Side-chain changes in a nanobody against Stage V sporulation protein S

The starting design is a nanobody modelled against Stage V sporulation protein S from the Terrabacteria group, where it sits over a helix and the neighbouring loops. However plausible they look, the structures and binding effects described here are computed, not measured.

Target sequence: METLRVSGKSRPNAVAGAIAALIRTEGQLEVQAIGPAAVNQAVKALAIARSYLEGDHLDLTAQPAFVKLDLESEERTALKFVVLAHTPVR

Starting design: EVQLVESGGGLVQPGRSLTLSCAASGFISSINGMGWYRQAPGKQRELVAAISGDNTYYADSVKGRFTISRDNAKNSIYLQMNSLRPEDTALYYCAAIEWLGGKKKYWGQGTQVTVSS

Predicted structure:
Amino acid sequence: METLRVSGKSRPNAVAGAIAALIRTEGQLEVQAIGPAAVNQAVKALAIARSYLEGDHLDLTAQPAFVKLDLESEERTALKFVVLAHTPVR
Amino acid sequence: EVQLVESGGGLVQPGRSLTLSCAASGFISSINGMGWYRQAPGKQRELVAAISGDNTYYADSVKGRFTISRDNAKNSIYLQMNSLRPEDTALYYCAAIEWLGGKKKYWGQGTQVTVSS
């Protein structure tokens, strides 16, 4: 499963493009965000990715969970989003 | 049915560049995305770059060095590989993904890239 780590400085449209490309090719990914600014950008990117996928008759689901990340000898608590392709009925 | 033909692989020295090509033919109108994967000896196949419409993804190991692009007139995608390293040595595969009627992935036969002194 591919992982995208999002920062508070990430551009939501660019992250959304990567999400859409991964959903179309792999059908799944994990998005990781540390702190409220990064979470905001991640959620915005997920929302934008849904509009990119409409033309393919695809959608996505995202399941949030806590995750502990090891960053340069420091363990940080972050949020992850397990993102799965969803094929809408009709 | 979709057919994919890769080309452009070869033996190059570290720091040099290569361009891979993948031409798609057959019933391509239902293809939702395309990508480049690679498999090094003893390793699992990994996604390197993907393209769908104007959207792209790059693996962290190649970001900033590799560029995926598409030519719709030729039904082709390309992988420009710059600043090649020995760890980029692998069999590179083109893939196309179709979601209509359930997810289907079509593979090419692969093109070898070897980066060595």

Numbering is sequential along each chain, not by an antibody scheme. The interface centres on target Arg24, Thr25 and Glu26. Binder Ser52 and Asn55 in CDR2 hydrogen-bond to Arg24, while Trp99 in CDR3 bonds to its backbone. Binder Ala50 and Ile97 rest against Thr25, and Tyr37, Leu47, Lys103 and Lys105 surround Glu26. Every change is in the binder, and each design is compared with the reference, the best design so far.

Q: What do Ser52→Asp and Trp99→Met do?

A: The design comes out far behind in the prediction. Ser52 bonds to target Arg24, and Trp99 lies against target Gly27, Leu58 and Ala85, but the variant has no reliable pose. Methionine lacks the indole's breadth and hydrogen-bond donor, a plausible cost, though aspartate may contribute.

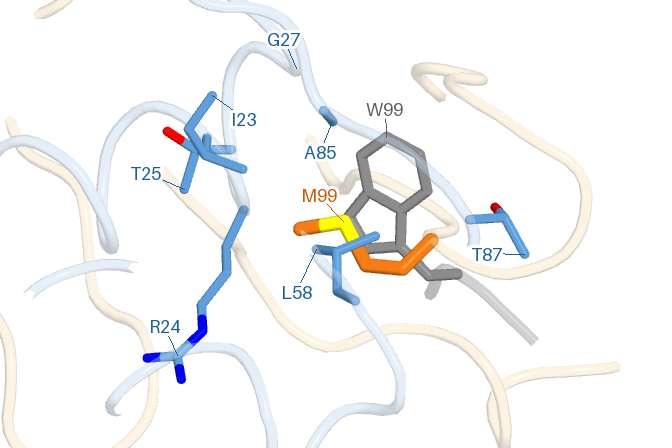
Trp99→Met near target Arg24, Leu58 and Ala85, with the old side chain gray, the new one orange and target residues blue. Only one of the repeated predictions is pictured each time, with dashes for its possible hydrogen bonds; the text counts only contacts that most of the models share.

Q: How do Ser52→Ala and Thr56→Tyr fare?

A: They are predicted to be beneficial, and both enter the reference. Ala52 keeps the packing and backbone hydrogen bond with target Arg24, although the bonds from the serine hydroxyl and binder Asn55 disappear. Asn55 gains contact with target Ala20, and position 56 stays peripheral. These contacts do not clearly explain the gain.

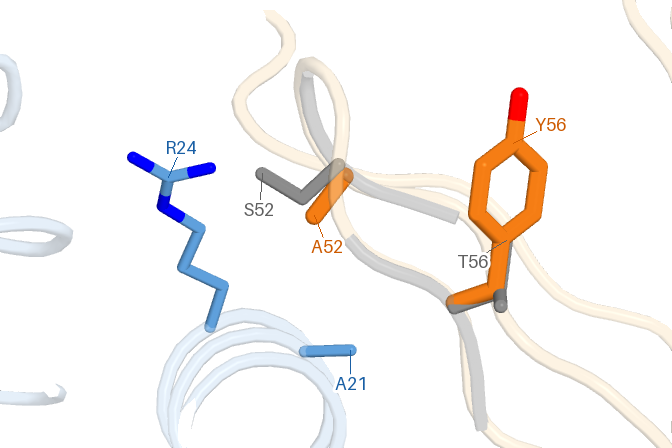
Ser52→Ala and Thr56→Tyr beside target Ala21 and Arg24.

Q: What about Gly33→Arg with Tyr56→Phe?

A: This is a much poorer predicted binder, with no dependable placement. Gly33 in CDR1 only grazes target Thr25, and there may be no room for arginine. The aromatic swap removes a hydroxyl at the interface's edge.

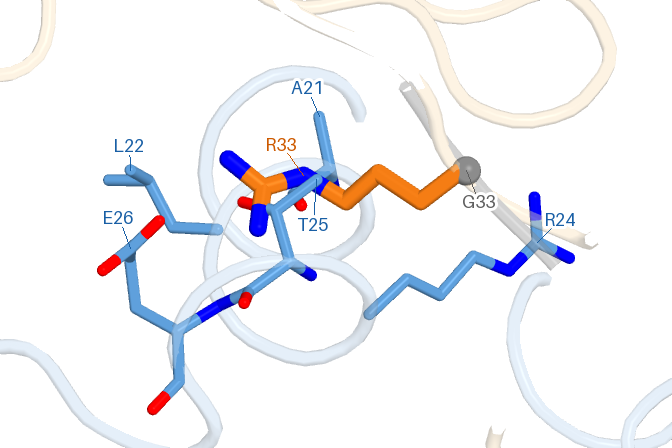
Gly33→Arg, overlaid on the reference pose, near target Arg24 and Thr25.

Q: What follows from Gly53→Asn and Tyr57→Glu?

A: They are expected to reduce affinity sharply, and the pose becomes uncertain. Gly53 has little target contact, whereas Tyr57 covers target Leu4 and Leu22 and hydrogen-bonds to Glu2. Glutamate probably suits neither those hydrophobic residues nor the like charge.

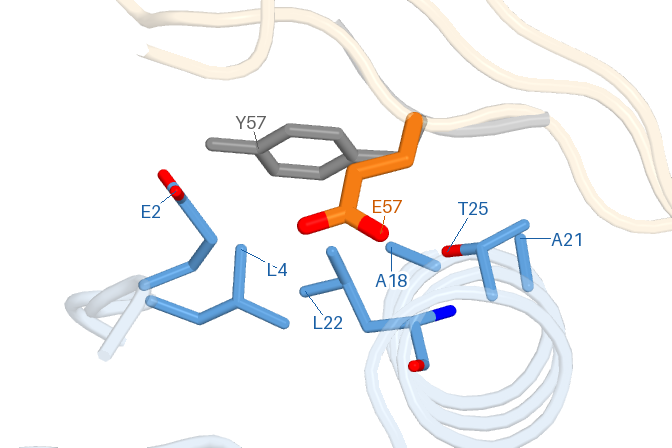
Tyr57→Glu, overlaid on the reference pose, near target Glu2, Leu4 and Leu22.

Q: How does Met34→Val with Gly53→Thr compare?

A: It is inferior by the score. Position 34 still skims target Thr25, and Thr53 brushes target Asp56 as well as Arg24. Binder Asn32 loses its packing against that aspartate, which may account for the decline.

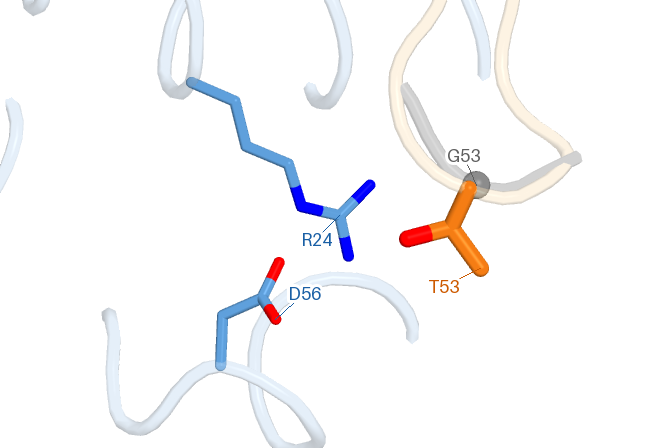
Gly53→Thr beside target Arg24 and Asp56.

Q: What happens with Asn32→Asp and Ile97→Thr?

A: The design comes out far ahead in the prediction and becomes the reference. Where Asn32 bonds to target Asp56, Asp32 forms a salt bridge with target Arg24 and a hydrogen bond to target His57. Thr97 retains isoleucine's contact with target Thr25 and adds a bond to its backbone, which binder Lys105 now also reaches. Charge pairing and these bonds probably outweigh the losses, including Ala52's backbone bond to target Arg24, but neither change can be credited alone.

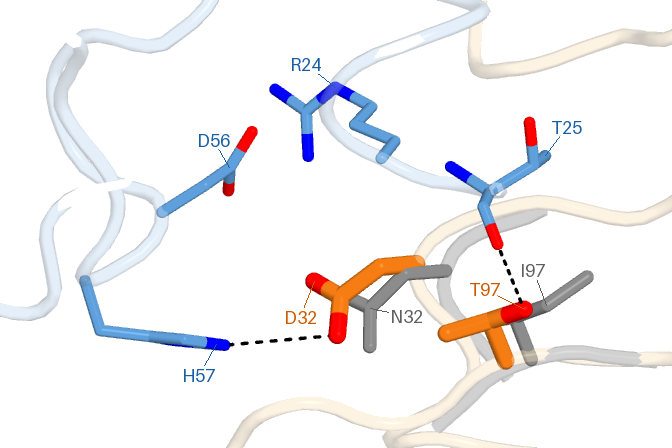
Asn32→Asp and Ile97→Thr with target Arg24, Thr25, Asp56 and His57.

Q: And Gly33→Ile with Trp99→Tyr?

A: The pair is predicted to be strongly deleterious, leaving no trustworthy pose. Isoleucine may crowd target Arg24 and Thr25. Tyrosine, though aromatic, may not reproduce Trp99's reach from the target's Arg24 backbone to Ala85 and Thr87.

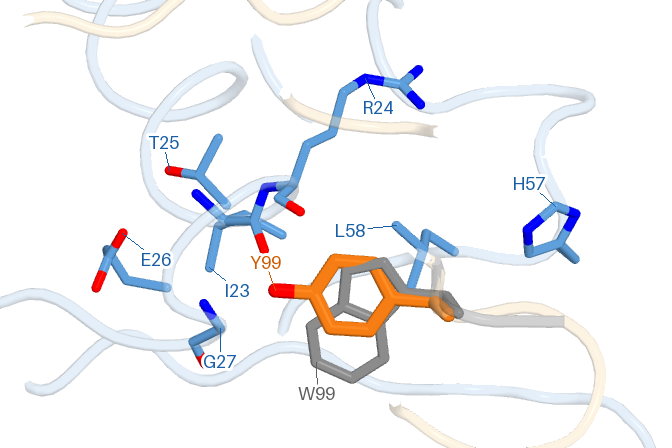
Trp99→Tyr, overlaid on the reference pose, near target Arg24, Gly27 and Leu58.

Q: Where do Gly33→Glu and Asn55→Phe leave the design?

A: It is far inferior by the score, and its placement is unresolved. Glutamate could in principle pair with target Arg24, but may not fit where glycine does. Phenylalanine may likewise be too bulky where Asn55 meets target Gly17 and Tyr52.

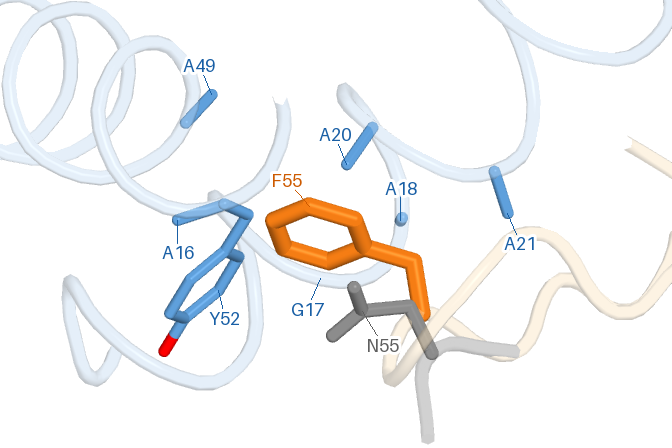
Asn55→Phe, overlaid on the reference pose, near target Gly17 and Tyr52.

Q: What is the effect of Trp99→Gly and Lys105→His?

A: They are expected to reduce affinity greatly. No clear pose emerges, but glycine removes the whole indole, and a shorter, mostly neutral histidine is unlikely to preserve lysine's salt bridge with target Glu26.

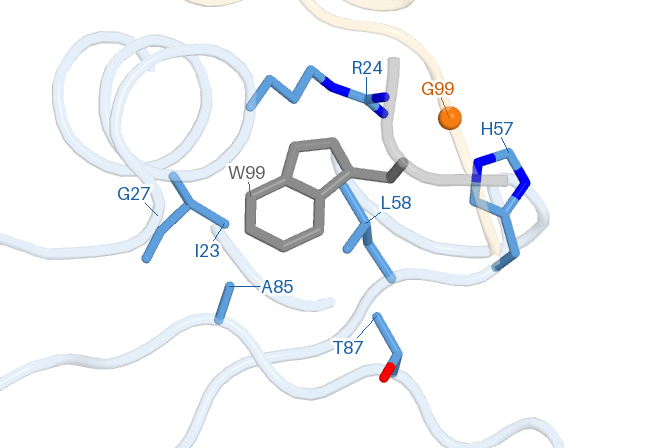
Trp99→Gly, overlaid on the reference pose, near target Arg24, Leu58 and Ala85.

Q: How do Ala52→Gln and Lys105→Asn perform?

A: They give a much poorer predicted binder without a settled pose. Glutamine adds length where alanine sits against target Arg24, and asparagine offers target Glu26 no positive charge. Either could be responsible.

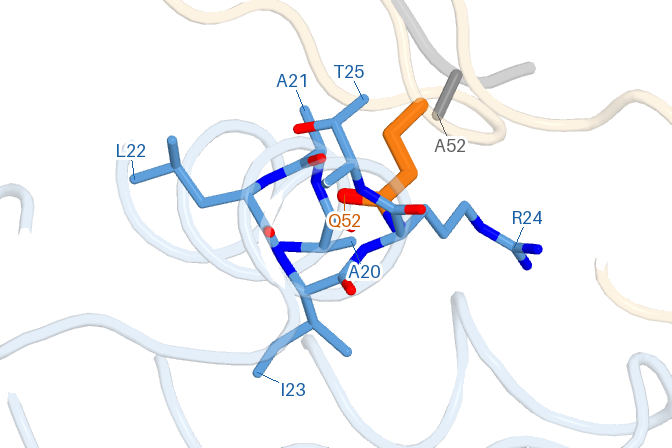
Ala52→Gln, overlaid on the reference pose, near target Ala21 and Arg24.

Q: What comes of Ala52→Leu and Tyr56→Leu?

A: The design falls far behind in the prediction and cannot be placed reliably. Since Tyr56 only skirts target Gly17, Ala18 and Ala21, crowding between Leu52 and the target helix seems the likelier cause.

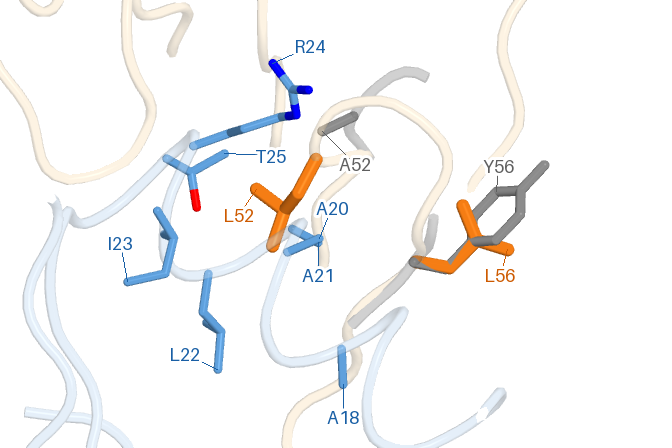
Ala52→Leu and Tyr56→Leu, overlaid on the reference pose, near target Ala18, Ala21 and Arg24.

Q: What do Thr97→Pro and Trp99→Asn bring?

A: They are predicted to be highly deleterious. Proline loses threonine's bond to the target Thr25 backbone, and Asn99 holds none of tryptophan's contacts steadily. Binder Asp32 also loses its salt bridge and hydrogen bond. New backbone bonds from binder Gly33 and Ala52 apparently cannot compensate.

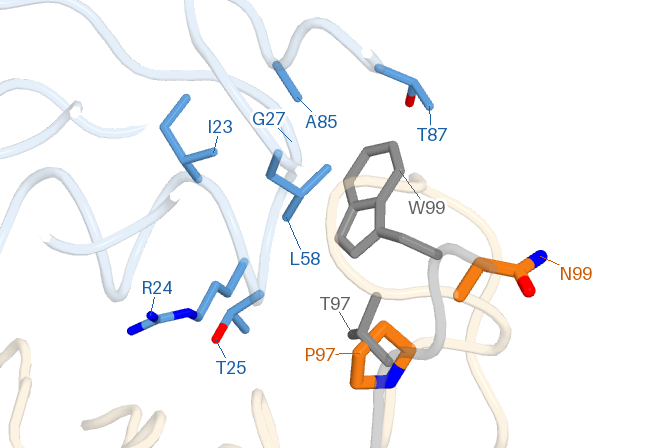
Thr97→Pro and Trp99→Asn with target Arg24, Thr25 and Leu58.

Q: What about Asp32→Asn with Trp99→Leu?

A: This design is far inferior by the score. Neutral Asn32 gives up the links to target Arg24 and His57. Leu99 still meets target Arg24 and Leu58, but loses the backbone bond and the contacts with Gly27, Ala85 and Thr87. Both charge and ring surface probably matter.

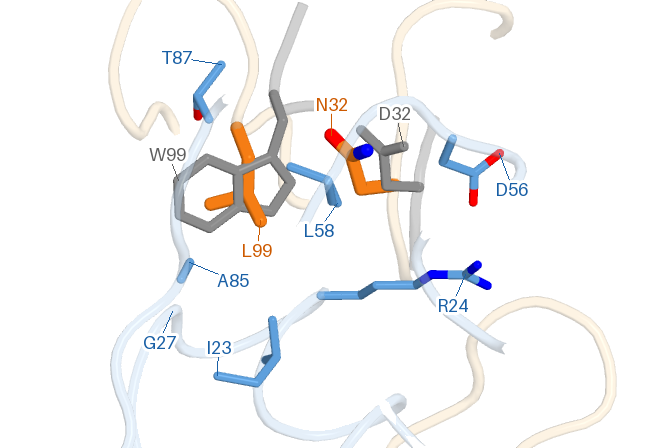
Asp32→Asn and Trp99→Leu with target Arg24, Asp56 and Leu58.

Q: How do Ala52→Tyr and Leu100→Thr compare?

A: They are expected to reduce affinity markedly. The new tyrosine stays against target Arg24 and bonds to target Asp56, but binder Asp32 loses its bond to target His57, and Trp99 leaves target Thr87. Thr100 lacks leucine's light contact with that histidine. One added bond may not repay disturbing its neighbours.

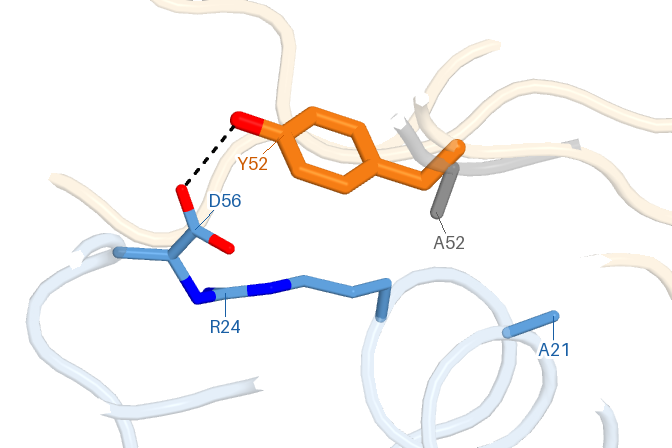
Ala52→Tyr beside target Ala21, Arg24 and Asp56.

Q: What results from Tyr57→Val and Lys105→His?

A: The design is a far poorer predicted binder, with no credible pose. Valine probably cannot span target Glu2, Leu4, Ala18 and Leu22 as tyrosine does, while histidine puts lysine's bonds to target Thr25 and Glu26 at risk.

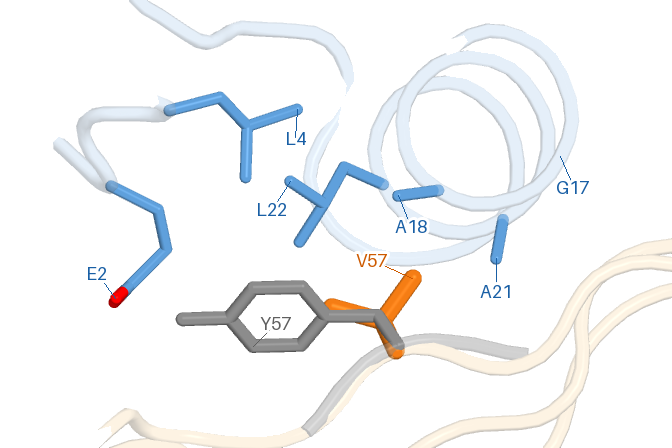
Tyr57→Val, overlaid on the reference pose, near target Leu4, Ala18 and Leu22.

Q: How do Tyr56→Thr and Leu100→Val fare?

A: They come out ahead in the prediction, and both are kept. Val100 packs against target His57, which leucine only brushes, while the restored Thr56 remains peripheral. Trp99 stops packing against target Arg24 but keeps its backbone bond. The shorter valine may fit more closely, though its effect is not isolated.

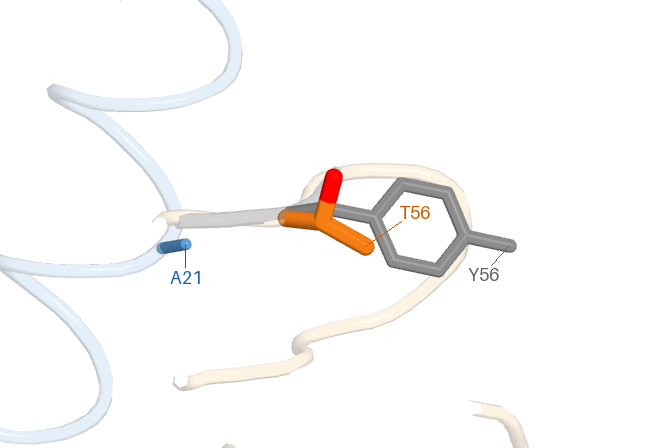
Tyr56→Thr beside target Ala21.

This last design is the best overall and a far better predicted binder than the start, carrying Asn32→Asp, Ser52→Ala, Ile97→Thr and Leu100→Val.

Final design: EVQLVESGGGLVQPGRSLTLSCAASGFISSIDGMGWYRQAPGKQRELVAAIAGDNTYYADSVKGRFTISRDNAKNSIYLQMNSLRPEDTALYYCAATEWVGGKKKYWGQGTQVTVSS

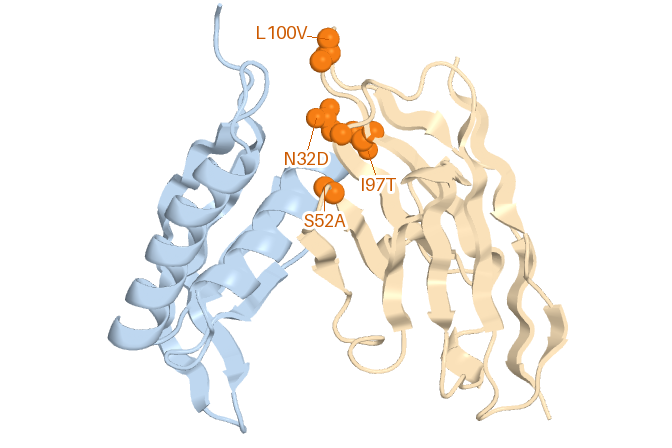
The final complex, with the target pale blue, the binder pale orange and side chains that differ from the start as orange spheres.

The predictions favor a binder that meets target Arg24, Thr25 and Glu26 with complementary charges and hydrogen bonds: aspartate at 32 for the arginine, threonine at 97 for the Thr25 backbone, and Lys105 with Tyr37 for the glutamate. Around these, they favor binder Trp99 against target Gly27, Leu58 and Ala85, binder Tyr57 over target Leu4 and Leu22, and a compact valine at 100 beside target His57.

Close to the helix, small residues are preferred: glycine at binder positions 33 and 53, and alanine at 52. Because changes come in pairs, these preferences are inferences, but the predictions argue against adding bulk at 33 or 52, replacing the aromatics at 57 or 99, or removing the charge at 32 or 105.